Mutating a nanobody against a DUF3224 domain-containing protein

Target, a DUF3224 domain-containing protein: MSTAEGTFDIDRWDDETYLDADGIKLGHVSVAKNFRGGLSGVSTARLLTAGGPVPTSAAYVAIERFVGAVDGVEGSFVLQHSAVMAGGSGDMSVRVVPDSGTGKLAGISGTLRIDKAADGTHSYRLEYEV

Starting nanobody, numbered sequentially along the chain: QVQLVESGGGLVQAGDSLRLSCAASGRTFSKYHMGWFRQALGKEREFVAVIDKSDGSTYYTDSVKGRFTISRDNAKNTVYLQMNSLKPEDTAVYYCARLRPGLGVSGGGFGGVDYWGQGTQVTVSS

Folding the sequences together gives this model.
Amino acid sequence: MSTAEGTFDIDRWDDETYLDADGIKLGHVSVAKNFRGGLSGVSTARLLTAGGPVPTSAAYVAIERFVGAVDGVEGSFVLQHSAVMAGGSGDMSVRVVPDSGTGKLAGISGTLRIDKAADGTHSYRLEYEV
Amino acid sequence: QVQLVESGGGLVQAGDSLRLSCAASGRTFSKYHMGWFRQALGKEREFVAVIDKSDGSTYYTDSVKGRFTISRDNAKNTVYLQMNSLKPEDTAVYYCARLRPGLGVSGGGFGGVDYWGQGTQVTVSS
């Protein structure tokens, strides 16, 4: 089990609501990220989102493709996100999609933790095996 | 890249009103929801109010509903919080926040708040 840590920025956030009914909004978001640290590279993600009249309650699922290096090892892989947030806290899962690794990352497996610093920066910790 | 600067805090008496302002730098203010959060001493930062980027809909935490009003001026890149009928329990540092649409205020692993202000102290006595 290896660990890659660092930060990322979100460079693109393109949102669209496709259903707005009864105080419920369903949407999708296109996201681009830049990773620094143990992950060095870029990603794109597509989210399906749900929110309603309580701003602290929401959910999303996402598919995210990373291209770059993991601790210097080049390739790509896919992450699957699932999250449900309520009352300012949440249950979030981010996992490497099996057999999604390419190049020297073929066979990568693992999970990703994402935290947000007080200054608003996103940090991550990927626990992985190749 | 984006800075949020709050102003208008201070020491007031219970029952008074106070208006907070938050000036945002950066070119995409109108693409984001804007909100206010507060943090009392020894407590976690809590959601206060948010204003929607698109239709201007507003949402408030229950303890401030009917007393506080959030508004925005996209031409001036500014968001406001009008606080009426202030109570001692409203004492806190108030933070302006810029929020990504679509994920509520929490945002999960993609983050709801992408930038915080430095905070302005509001103290309500007696």

Every structure and binding outcome here was predicted by computation, and none was measured.

Trial 1. With Pro101Ser and Leu103Phe in the binder's CDR3, binding was expected to fall sharply relative to the reference, which was the starting design. Pro101 had lain against the target's Asp15 and made a backbone hydrogen bond to its Trp13, while Leu103 had nestled among the target's Trp13, Leu47, Thr49 and Tyr60. The variant could not be placed reliably. Losing proline's rigidity or crowding in an aromatic ring could each have been responsible, and both mutations were dropped.

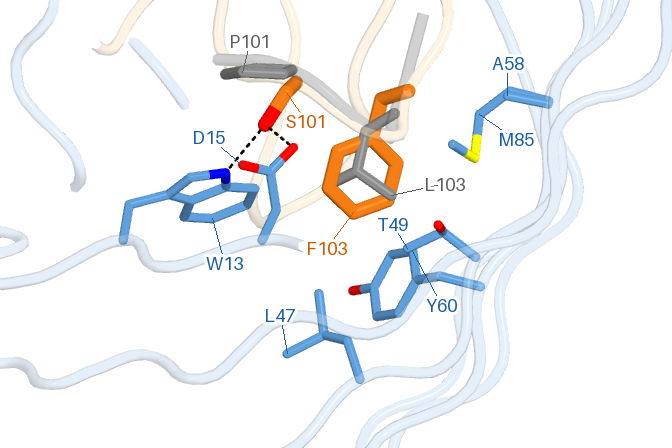
Pro101Ser and Leu103Phe near the target's Trp13, Asp15, Leu47 and Tyr60, with old side chains gray, new ones orange and target residues blue. Dashes in these pictures mark polar contacts in a single prediction; only those that persist from model to model count as bonds in the text.

Trial 2. There was reason to expect that Asp114Asn, in CDR3, made binding weaker than in the reference. The mutation removed a negative charge with little change in shape. Neither residue touched the target consistently, so the contacts did not explain the result. Asp114 stayed.

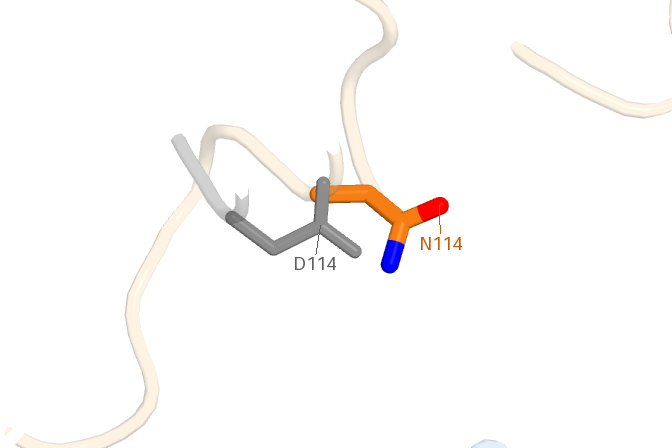
Asp114Asn, with no target residue near enough to be drawn.

Trial 3. With Ser106Val in CDR3, the predicted interaction suffered. Serine had rested against the target's Met85, and valine also reached its Thr56 and Gly88. Extra contacts did not amount to a better fit, perhaps because this spot suited a small polar side chain more than a branched hydrophobic one. The reference was unchanged.

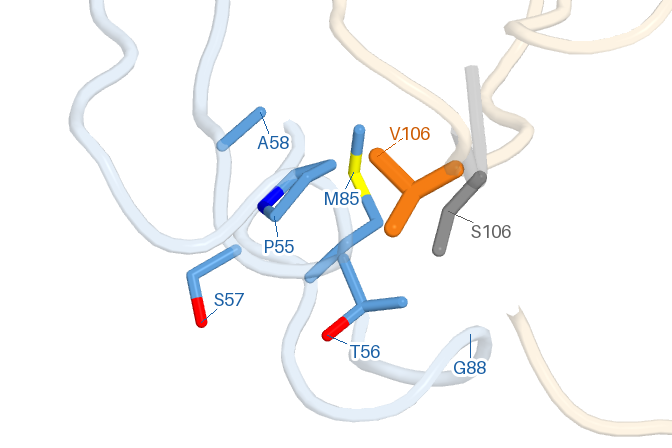
Ser106Val beside the target's Thr56, Met85 and Gly88.

Trial 4. When Lys53Ser was made in CDR2, predicted affinity dropped far below that of the reference. Lysine had formed a salt bridge with the target's Asp15, and the variant had no dependable binding pose. Serine lacks both lysine's reach and its charge, so some particular feature of lysine probably mattered here. Lys53 was kept.

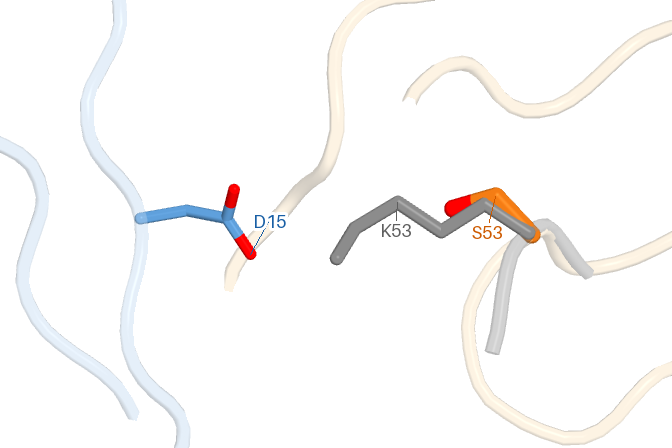
Lys53Ser and the target's Asp15, with the two designs superimposed.

Trial 5. After Arg100Val and Gly107Ser, both in CDR3, modelled binding deteriorated greatly. Arg100 had lain against the target's Ile10 and Trp13, whereas Gly107 had only grazed its Tyr60 and Met85. No trustworthy complex emerged. Valine may have been too short to cover the hydrophobic pair, or serine may have restricted a turn that needed glycine. Neither mutation was retained.

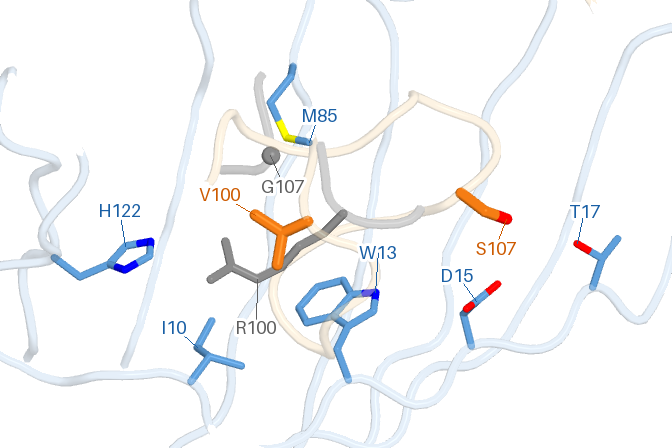
Arg100Val and Gly107Ser near the target's Ile10, Trp13 and Met85, with the two designs superimposed.

Trial 6. The variant with Asp55Ser in CDR2 and Leu103Tyr in CDR3 was predicted to bind worse than the reference. Position 55 lost its faint contact with the target's Lys25. Tyr103 still met the target's Trp13 and Tyr60 but, unlike leucine, missed Leu47 and Thr49. Elsewhere, the binder's Ser106 gained a hydrogen bond to the backbone of the target's Gly88. Both aromatic replacements of Leu103 had now appeared in poorer designs, hinting at a preference for leucine, though neither was tested alone. The pair was discarded.

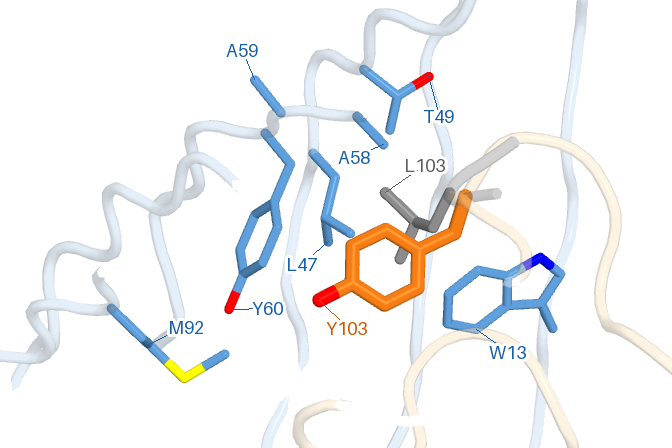
Leu103Tyr among the target's Trp13, Leu47, Thr49 and Tyr60.

Trial 7. With Phe110Ser in CDR3, binding was expected to decrease relative to the reference. Phenylalanine had filled a broad site formed by the target's Trp13, Val31, Lys33, Ala45, Leu47, Tyr60, Ala62 and His81, with a backbone hydrogen bond to His122. Serine held none of these contacts, and the lost hydrophobic burial was the likely cost.

The binder's Leu103 also left the target's Leu47, and its Gly109 lost a backbone hydrogen bond to the target's Tyr60. Its Gly111 gained one to the target's Lys116, while its Asp55 approached the target's like-charged Asp20. Phe110 stayed.

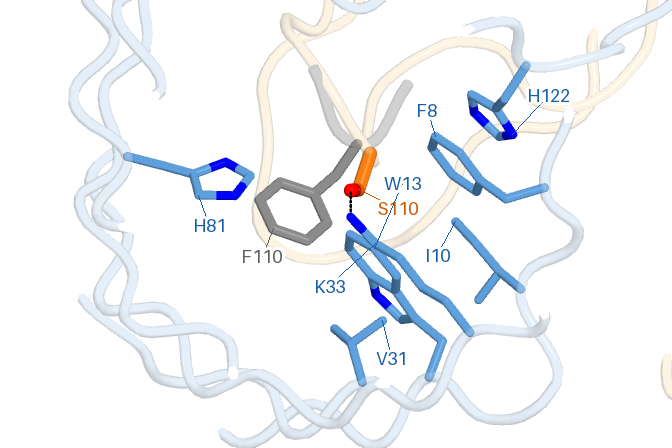
Phe110Ser with the target's Trp13, Val31, Lys33, His81 and His122.

Trial 8. Ser106Ile, in CDR3, was expected to make binding weaker. Isoleucine touched the target's Gly88 but gave up serine's contact with Met85. Together with the valine result, this suggested that branched hydrophobic side chains sat poorly here, and the reference kept its serine.

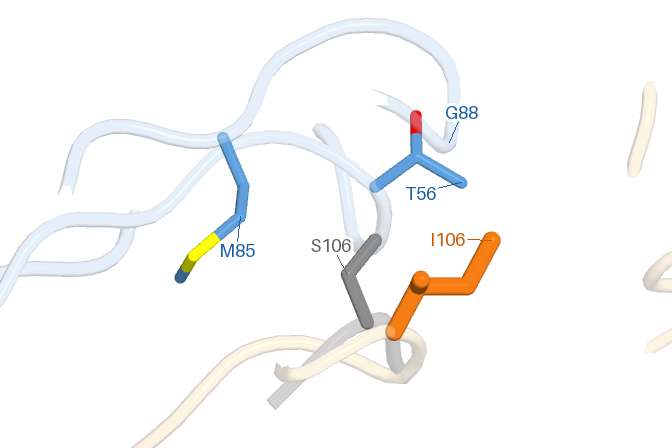
Ser106Ile beside the target's Thr56, Met85 and Gly88.

Trial 9. With Val105Lys in CDR3, the computed interaction suffered badly. Valine had sat against Pro55 and Thr56 in a target loop, with a hydrogen bond between its backbone and that of Pro55. The variant found no convincing pose. A long, charged side chain was probably a poor substitute for a compact hydrophobic one against the proline ring, and Val105 remained.

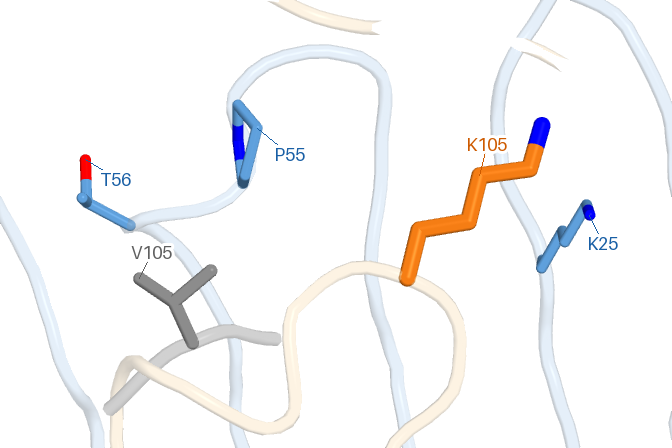
Val105Lys near the target's Lys25, Pro55 and Thr56, with the two designs superimposed.

Trial 10. When Gly104Gln was made in CDR3, predicted affinity fell steeply. Glycine had only brushed the target's Pro55 and Ala58, yet the variant could not be positioned with confidence. A residue with few contacts can still shape a loop: glycine may have allowed a backbone conformation, or a close approach, that glutamine could not. Gly104 was kept.

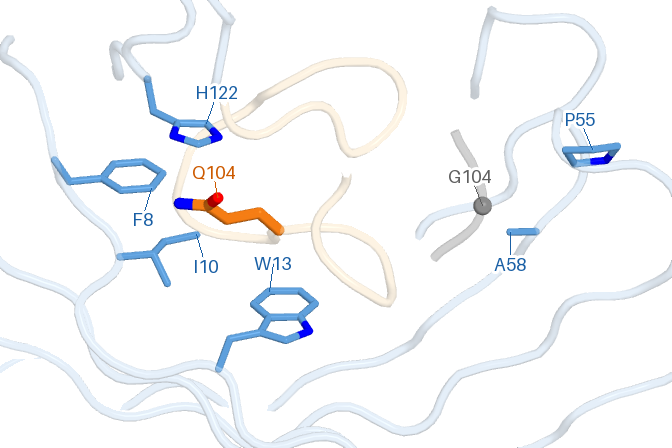
Gly104Gln near the target's Trp13, Pro55 and Ala58, with the two designs superimposed.

Trial 11. After Gly108Ser in CDR3, modelled binding improved greatly over the reference. Glycine had skimmed the target's Tyr60, Met85 and Met92, whereas Ser108 made a backbone hydrogen bond to its Lys116, and the binder's pose shifted. The binder's Ser106 gained a hydrogen bond to the backbone of the target's Gly88. Its Asp55 formed a salt bridge with the target's Lys25, though it also neared the like-charged Asp20. The binder's Leu103 let go of the target's Leu47 and Thr49, and its Val105 lost the target's Thr56.

In this pose the binder's Phe110 lay on a different patch, made of the target's Ala83, Val84, Met85, Gly90, Asp91 and Met92. Since Ser108 bonded through its backbone, the gain plausibly came from settling the loop into a new arrangement. This variant became the reference.

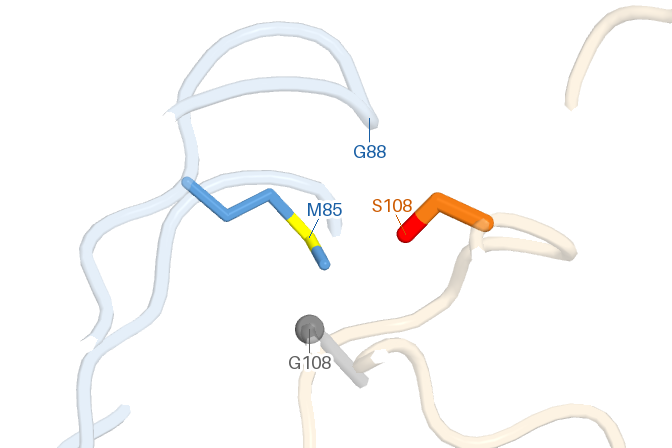
Gly108Ser near the target's Met85 and Gly88, with the two designs superimposed.

Trial 12. The Val113Leu variant, mutated in CDR3, was predicted to bind much worse than the reference. Both residues made a backbone hydrogen bond to the target's Lys116, and the only contact lost was between the binder's Phe110 and the target's Asp91. The longer leucine may have nudged the loop, but the contacts hardly accounted for so large an effect. Val113 stayed.

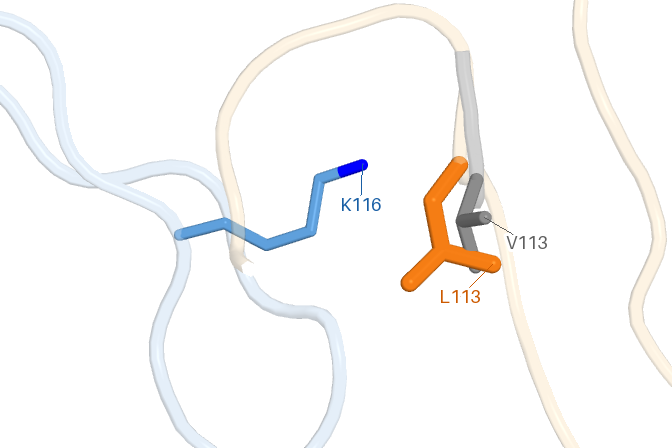
Val113Leu next to the target's Lys116.

Trial 13. With Phe110Val and Asp114Lys in CDR3, binding was expected to fall well below that of the reference. Phe110 had covered the target's patch around Met85 and Met92, while Asp114 had scarcely reached its Gly120. The variant had no reliable pose. Both positions had already fared poorly when mutated singly, so the smaller hydrophobic side chain and the reversed charge were both suspects. Neither was carried forward.

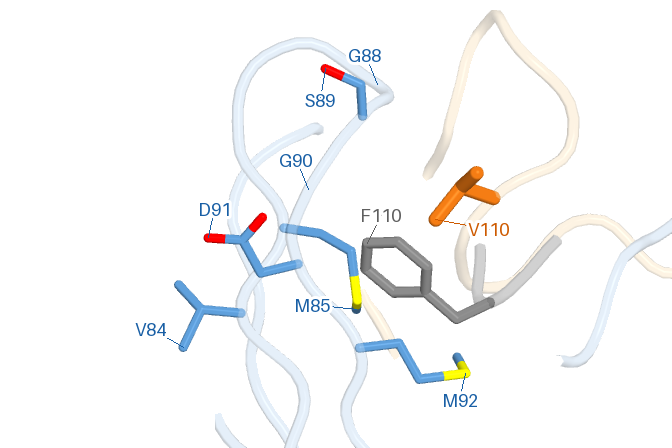
Phe110Val with the target's Val84, Met85, Gly90, Asp91 and Met92.

Trial 14. There was reason to expect that Ser106Phe and Phe110Leu, both in CDR3, made binding much weaker. Phe106 touched the target's Ala58 and Met85 but lacked serine's hydrogen bond to Gly88. Leu110 left the Met85 patch for the target's Phe8, Lys33 and Tyr60. The binder's Gly102 and Leu103 regained contact with the target's Thr49, while its Asp55 lost the salt bridge to Lys25. The loop seemed to have slid back toward its starting arrangement, though neither mutation could be blamed alone. The reference stood.

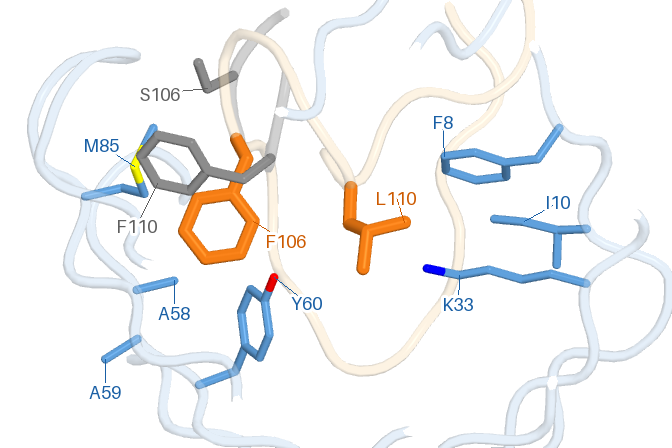
Ser106Phe and Phe110Leu with the target's Phe8, Lys33, Ala58, Tyr60 and Met85.

Trial 15. With Lys53Arg in CDR2, the predicted interaction suffered severely. Arginine kept the salt bridge to the target's Asp15, and the binder's Val105 even regained the target's Thr56, so the contacts left the drop unexplained. Alongside the serine result, it suggested that positive charge was not enough and that lysine's slimmer shape mattered too. Lys53 remained.

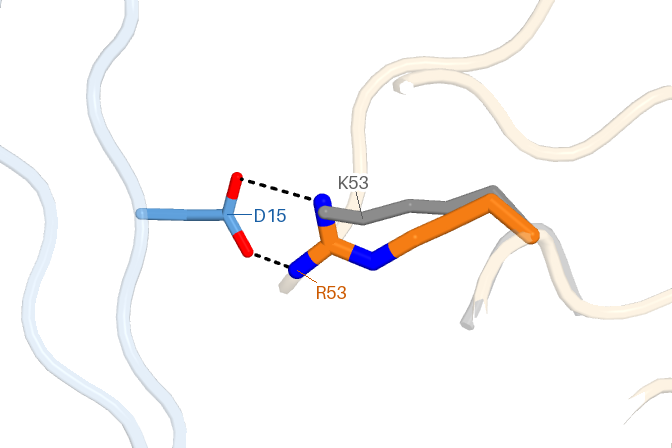
Lys53Arg facing the target's Asp15.

Trial 16. When Asp52Glu in CDR2 and Arg100Tyr in CDR3 were made together, predicted affinity climbed above that of the reference. Glu52 preserved the salt bridge to the target's Lys25, although the binder's Asp55 lost its own. Tyr100 lay against the target's Ile10 and Trp13, as arginine had. An aromatic ring may have suited that hydrophobic surface better, or glutamate's extra length may have eased the salt bridge, but the trial could not separate the two. Both were carried forward.

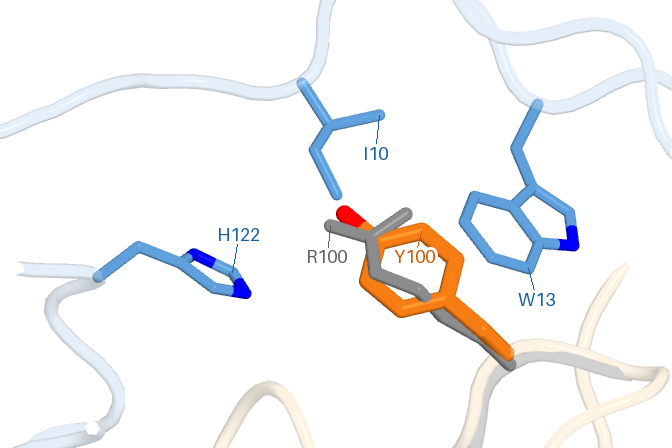
Arg100Tyr with the target's Ile10, Trp13 and His122.

The best design overall carried Asp52Glu, Arg100Tyr and Gly108Ser. It had a confidently modelled interface and was predicted to bind far better than the starting nanobody.

Final design: QVQLVESGGGLVQAGDSLRLSCAASGRTFSKYHMGWFRQALGKEREFVAVIEKSDGSTYYTDSVKGRFTISRDNAKNTVYLQMNSLKPEDTAVYYCARLYPGLGVSGSGFGGVDYWGQGTQVTVSS

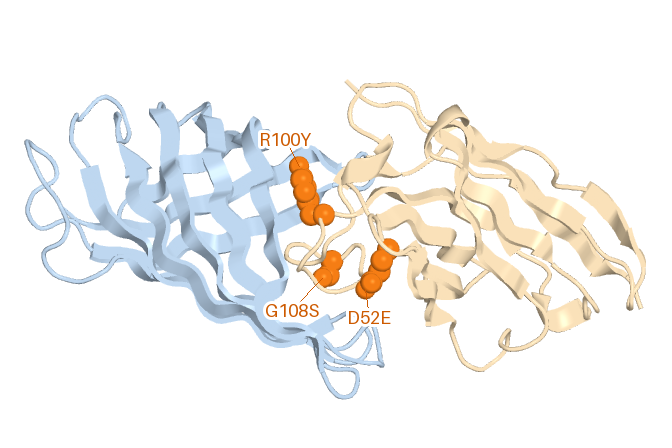
The whole final complex, with the target pale blue, the binder pale orange and the side chains that differ from the start as orange spheres.

For this target, the predictions favored two salt bridges from CDR2: an acidic residue at binder position 52 facing the target's Lys25, and specifically lysine at 53 facing its Asp15. They also favored covering three largely hydrophobic surfaces. The binder's Tyr100, Pro101 and Leu103 met the target around Ile10, Trp13 and Tyr60. Its Phe47, Val50, Tyr59 and Val105 gathered around the target's Pro55, and its Phe110 covered the patch around Met85 and Met92.

Elsewhere in CDR3, the predictions favored small side chains: glycine at 104, serine at 106 to bond with the target's Gly88, and serine at 108 and valine at 113, whose backbones joined that of Gly111 in bonding to the target's Lys116. They argued against hydrophobic bulk at 106, a charge at 105, enlarging 104 or 113, shrinking Phe110 and removing the acid at 114. Aromatic rings at 103 also looked unpromising, though they were tried only alongside other mutations.